# Mutations in a minibinder against a flavodoxin-like protein

The target is a flavodoxin-like domain-containing protein from Eubacteriales.

Target sequence: MKTAVAYYSLGGTTRSYARAEAKARNADLIELTPKTPYNRFTAFVRGCPEAVKQKAVALDGMPLFVGYDRVVLMAPVWAGYPAPVFNSAVELLPPGTEVEVILVSGSGNSEKSRAKVRLQIKKRGCTLTAQRDIRASR

Starting binder sequence: HESPEERRRRETRERAAATLGALQRFYARFDAQGRLSPEAKAFFHRAFALLRKAIATGDAAYIEEVERLFETEAGRRITDSLFGALD

All structures here are predictions, and every effect on binding is computed from them rather than measured.

1. E71K, in binder helix 3, leaves the modelled interface about as good as that of the starting design, our first baseline. The glutamate hydrogen-bonds to the backbone of target R40, whereas the lysine rests against target N39. Binder F83 also reaches target A79, while binder F30 loses touch with target F44. The hydrogen bond appears replaceable, and the mutation is not carried forward.

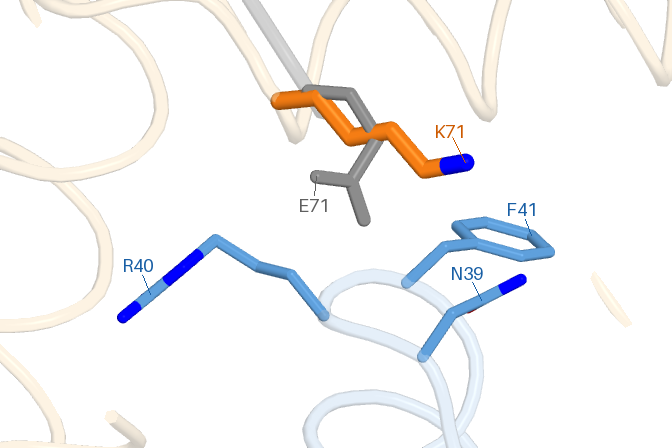
E71K beside target N39, R40 and F41, with the old side chain in gray, the new one in orange and target residues in blue. Each close-up shows one of several predicted models, with close polar atoms joined by dashes; the text goes by what most predictions agree on, which may be fewer bonds.

2. With T19D, in helix 1, the binder is predicted to bind far more tightly. The aspartate keeps the threonine's contacts with target F41 and V45 and adds a salt bridge to target R46. Binder A22 now meets target V45, and binder R15 lies against target R46 despite their like charges. The salt bridge is the likely source of the gain, and a carboxylate nearby may also make the two arginines easier to accommodate. This variant becomes the baseline.

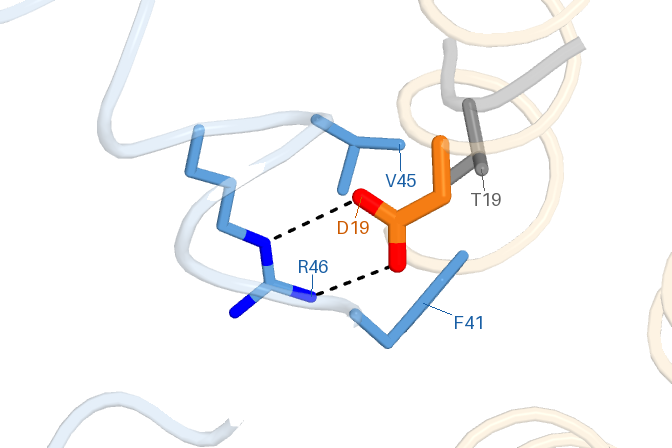
T19D with target F41, V45 and R46.

3. A85R, in the binder's C-terminal loop, makes no appreciable difference to predicted binding. The alanine has no steady partner, and the arginine reaches target G106. Binder F83, L86 and D87 pick up contacts with target A79, W78 and G11, respectively, but the backbone of binder D80 loses its hydrogen bond to target S107. The added contacts bring no net benefit, so A85 stays.

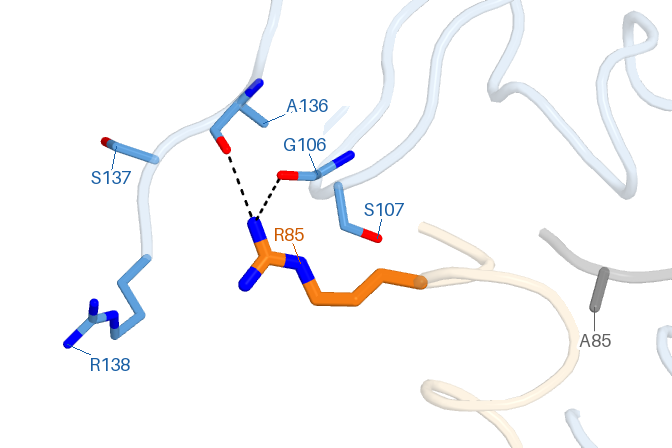
A85R near target G106, S107 and R138, with the old binder superimposed on the new pose.

4. A22T+F26M changes two positions a turn apart on helix 1, and the modelled interface improves. T22 touches target V45, as the alanine does. M26 keeps the phenylalanine's contacts with target F44 and P49 and adds V45, perhaps because a flexible chain follows this hydrophobic surface more closely than a rigid ring. Farther off, binder F83 meets target A79, the backbone of binder L86 hydrogen-bonds to target W78, and binder D87 touches target G11. Neither mutation is tested alone, so the credit belongs to the pair, and both join T19D in the baseline.

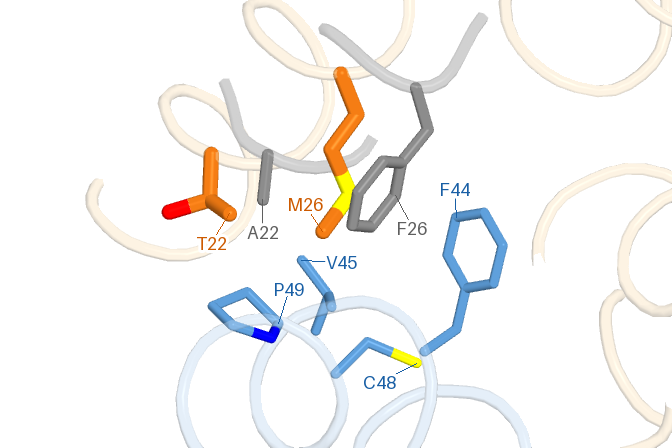
A22T+F26M with target F44, V45, C48 and P49.

5. The modelled interaction gets weaker with D19P+D87K. Proline still touches target F41 and V45, but the salt bridge to target R46 is gone, and proline generally sits poorly within a helix. At the binder's C-terminus, K87 trades a backbone hydrogen bond to target T14 for others to target S9, L10 and G11, and leans on T13. Losing D19 is a plausible cause, although the two effects cannot be separated. The baseline keeps both aspartates.

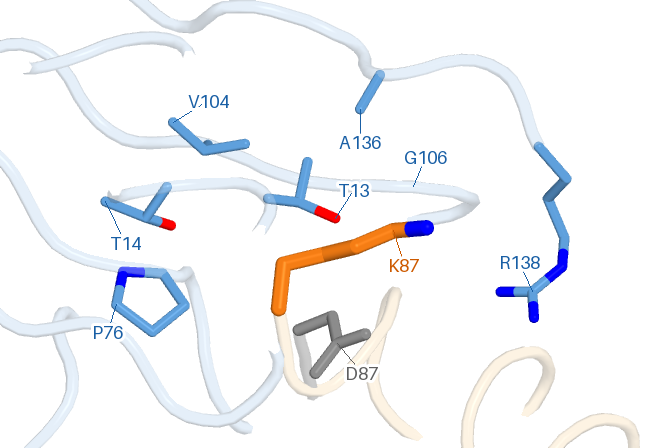
D87K with surrounding target residues, including T13, T14 and G106.

6. For D19M+A85F, the modelled interface deteriorates sharply. Methionine preserves the contacts with target F41 and V45 but cannot pair with R46. F85 gives up the alanine's backbone hydrogen bond to target S107 and settles among target L10, R40, A43, C48 and W78, while binder L82 comes away from target F44. The missing salt bridge and a rearranged binder tail may both contribute, and the ring's new contacts evidently do not compensate. Neither mutation is kept.

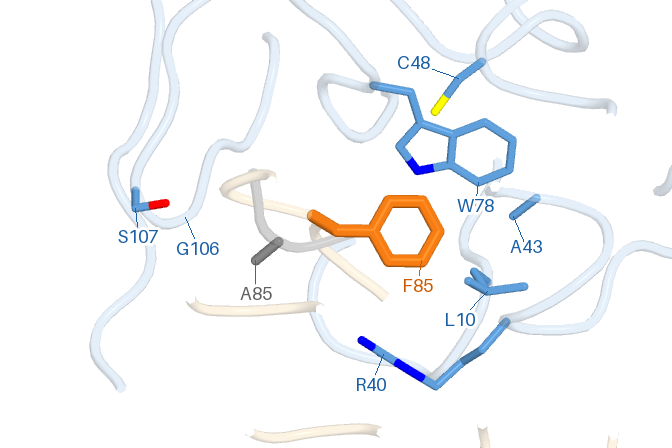
A85F among target L10, R40, A43, C48 and W78.

7. The M26E variant is predicted to bind more weakly than the baseline. Where methionine spans target F44, V45 and P49, glutamate touches only F44. Binder L86 also loses its hold on target W78, and binder F83 shifts its packing from target A79 to A43. A carboxylate is costly to strip of water, and this nonpolar patch probably offers nothing to repay that cost. M26 is retained.

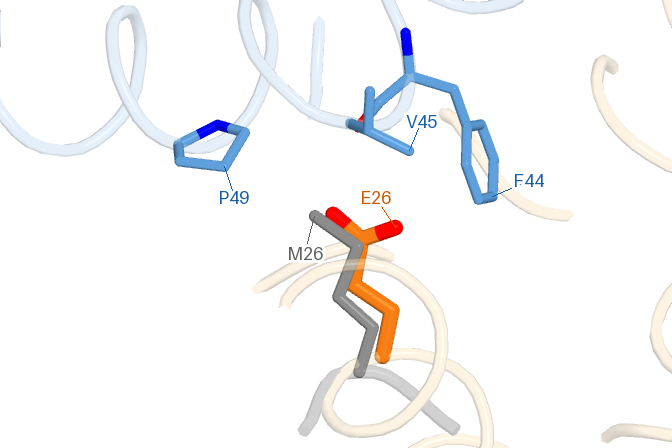
M26E with target F44, V45 and P49.

8. D19N+A85T weakens the modelled interaction. Asparagine is close to aspartate in shape but uncharged, and it keeps target F41 while losing V45 and the salt bridge to R46. T85 lies against target S105 and G106 in place of the backbone hydrogen bond to S107. As with proline and methionine at position 19, binder R15 also parts from target R46. The pattern suggests that the negative charge matters, though each of these replacements comes with a second mutation. The baseline stands.

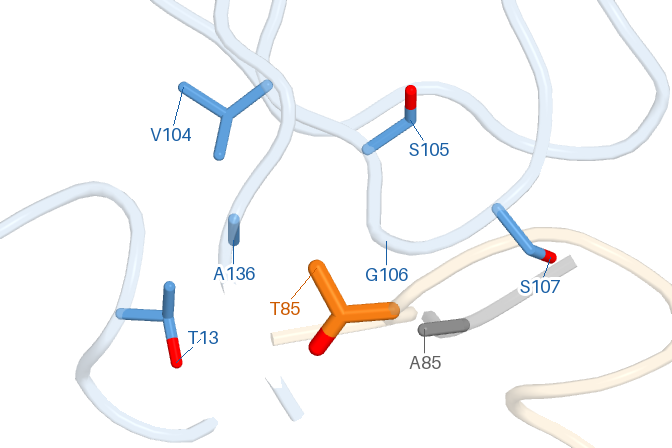
A85T near target S105, G106 and S107.

9. When D80W is introduced into helix 4, the modelled interface deteriorates. The aspartate forms a salt bridge with target R40, and its backbone hydrogen-bonds to target S107. Tryptophan makes neither interaction and lies instead against target G106, A136 and R138. The main-chain hydrogen bond between binder F83 and target A79 disappears too. A large aromatic surface seems a poor exchange for these polar links, and D80 stays.

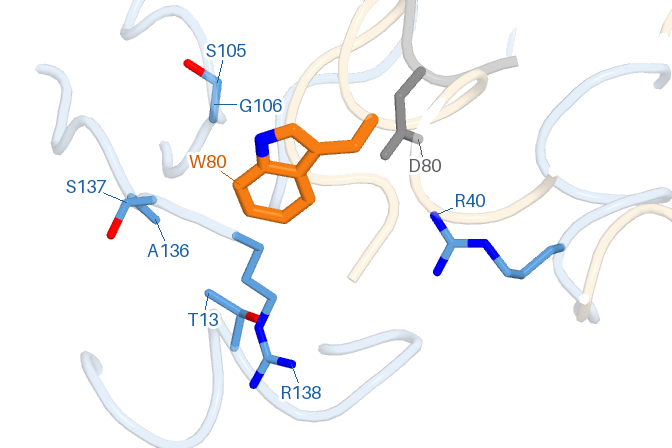
D80W with target R40, G106, A136 and R138.

10. F70N, in helix 3, makes the modelled interaction much weaker. The phenylalanine fits against target R40, F41 and F44. The smaller, polar asparagine still touches F41, and its backbone hydrogen-bonds to R40, but it no longer reaches target F44. Binder L82 loses that ring as well, and binder F83 loses its main-chain bond to target A79. This single mutation points to F70 as a hydrophobic anchor, and the baseline keeps it.

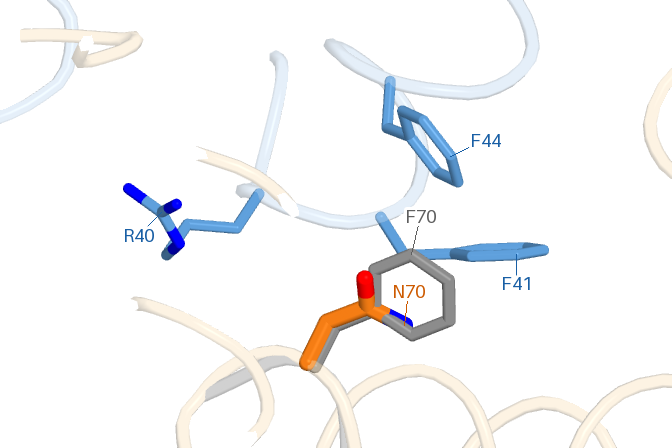
F70N with target R40, F41 and F44.

11. Predicted binding is essentially unchanged by R76E in helix 4. The binder's arginine sits close to the like charge of target R40, and glutamate removes that pairing while staying in contact, though without forming a salt bridge. Binder D87 meanwhile swaps its hydrogen bond to target T14 for bonds to S9, L10 and T13. One might expect the charge reversal to help, and the contacts do not explain why it fails to. It is not adopted.

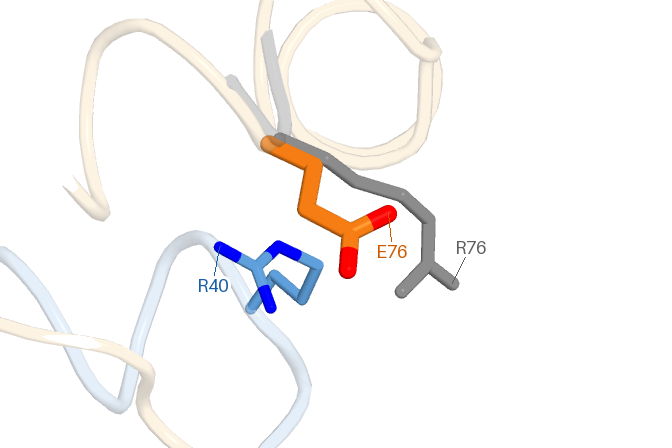
R76E beside target R40.

12. With A85Y, the modelled interface holds about level. Tyrosine gives up the backbone hydrogen bond to target S107, gains a hydrogen bond to T13, and lies along S105, G106, A136 and R138. Binder D87 loses its bond to target T14. As with arginine, a larger residue here finds more surface without a predicted gain, so A85 remains. This tolerance also suggests that bulk at position 85 does not by itself explain variant 6, although the phenylalanine there occupies a different site.

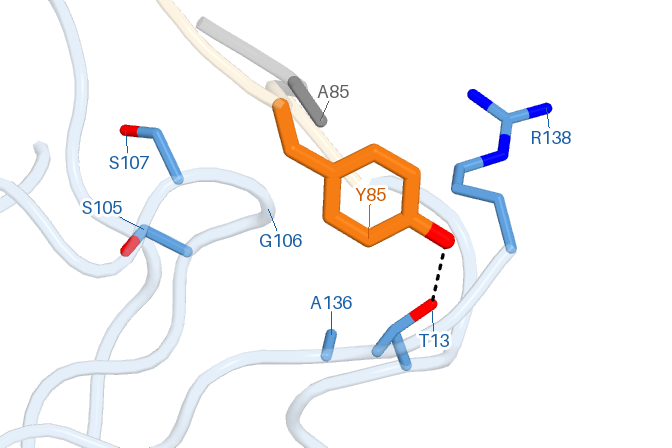
A85Y with target T13, S105, G106, A136 and R138.

13. The binder carrying F44W+R76Y is predicted to bind more weakly. Its own residue 44, in helix 2, touches the target's F44 as either phenylalanine or tryptophan, and Y76 stays against target R40 without the like charge. The losses lie elsewhere: binder F83 shifts its packing from target A79 to A43 and W78, binder L86 loses its hydrogen bond to target W78, and binder D87 leaves target G11. The new rings may disturb the fit indirectly, but the contacts single out neither mutation. Both are dropped.

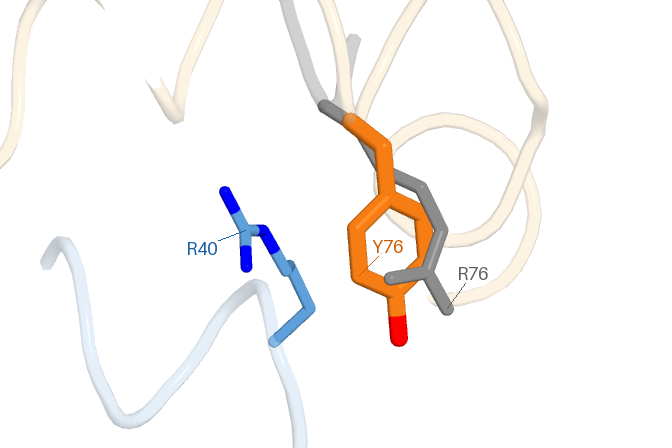
R76Y beside target R40.

14. M26F+E67I leaves the modelled interaction at much the same strength. The restored phenylalanine touches target F44 and P49 but not V45. In helix 3, isoleucine keeps the glutamate's contacts with target N39 and F41 while losing the hydrogen bond to N39. Either both mutations are nearly neutral or they offset each other, which is a further reason not to credit methionine alone for variant 4. The baseline is unchanged.

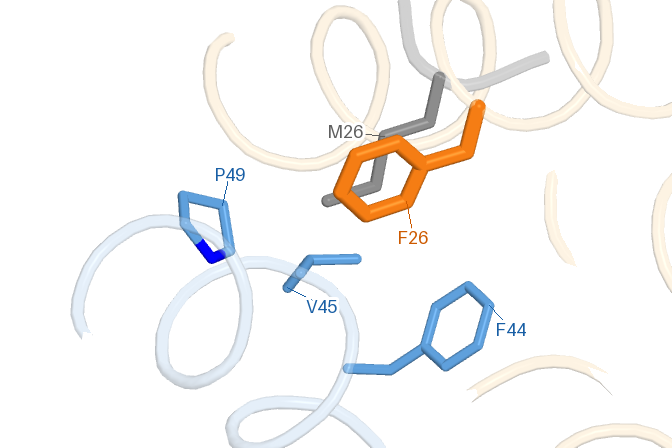
M26F with target F44, V45 and P49.

15. F44Y+A85Q is predicted to bind about as tightly as the baseline. Binder Y44 maintains the aromatic contact with target F44, and Q85 touches target G106 instead of hydrogen-bonding through its backbone to S107. Binder D87 again loses its bond to target T14. A ring of similar size seems acceptable at position 44, and position 85 once more looks permissive. Neither mutation is carried forward.

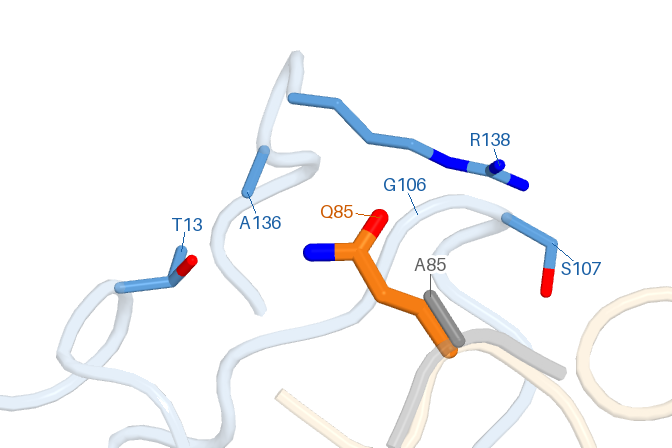
A85Q near target T13, G106 and S107.

16. F83I, in helix 4, has little net effect on the modelled interface. Isoleucine reproduces the ring's contacts with target F44, C48 and A79 and keeps the main-chain hydrogen bond to A79. Around it, binder M26 loses target V45 and P49 and binder L82 loses target F44, while binder F70, L86 and D87 gain contacts. Position 83 apparently works with an aliphatic side chain as well as an aromatic one, and the baseline keeps F83.

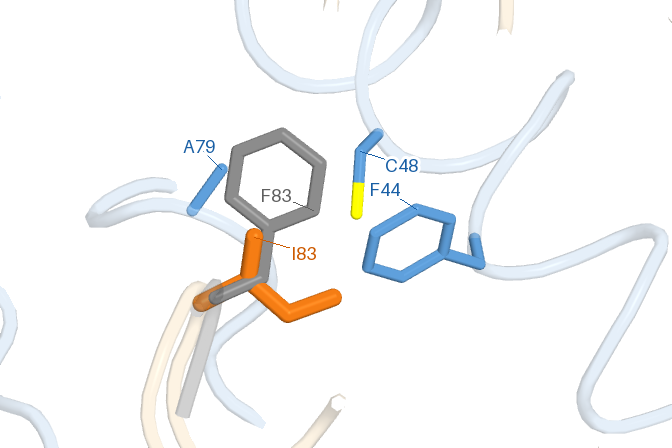
F83I with target F44, C48 and A79.

The best design overall is variant 4, which carries T19D+A22T+F26M. It is predicted to bind far more tightly than the starting binder, and its interface is modelled with confidence.

Final binder sequence: HESPEERRRRETRERAAADLGTLQRMYARFDAQGRLSPEAKAFFHRAFALLRKAIATGDAAYIEEVERLFETEAGRRITDSLFGALD

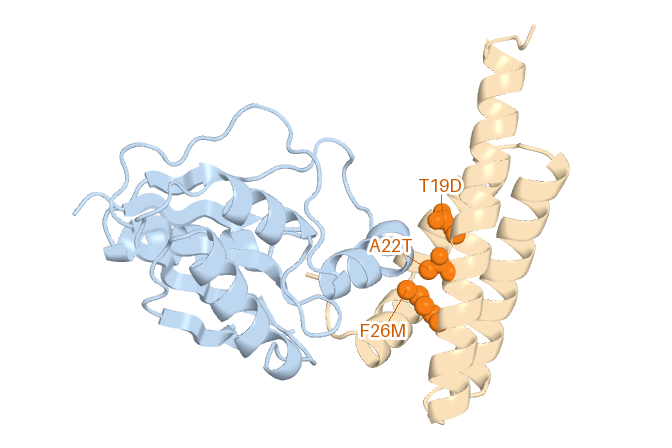
The final complex, with the target in pale blue, the binder in pale orange and the side chains of T19D, A22T and F26M as orange spheres.

The predictions favor a binder that covers the target's hydrophobic F41, F44 and V45 and offers acidic partners to the flanking R40 and R46. On the binder, this means a large hydrophobic residue at position 70, where phenylalanine serves, an aspartate at 19 for target R46, and an aspartate at 80 for target R40. Position 26 favors a nonpolar side chain, with M26 and T22 preferred as a pair over the starting residues, and position 83 accepts phenylalanine or isoleucine.

The models disfavor a negative charge at binder position 26, a small polar residue at 70 and tryptophan at 80, and every variant that replaces D19 fares worse. Reversing the charge at binder position 71 or 76, or placing arginine or tyrosine at 85, is tolerated but brings no predicted gain. Extra contacts from the binder's tail appear to count for less than keeping the hydrophobic patch covered and its flanking salt bridges intact.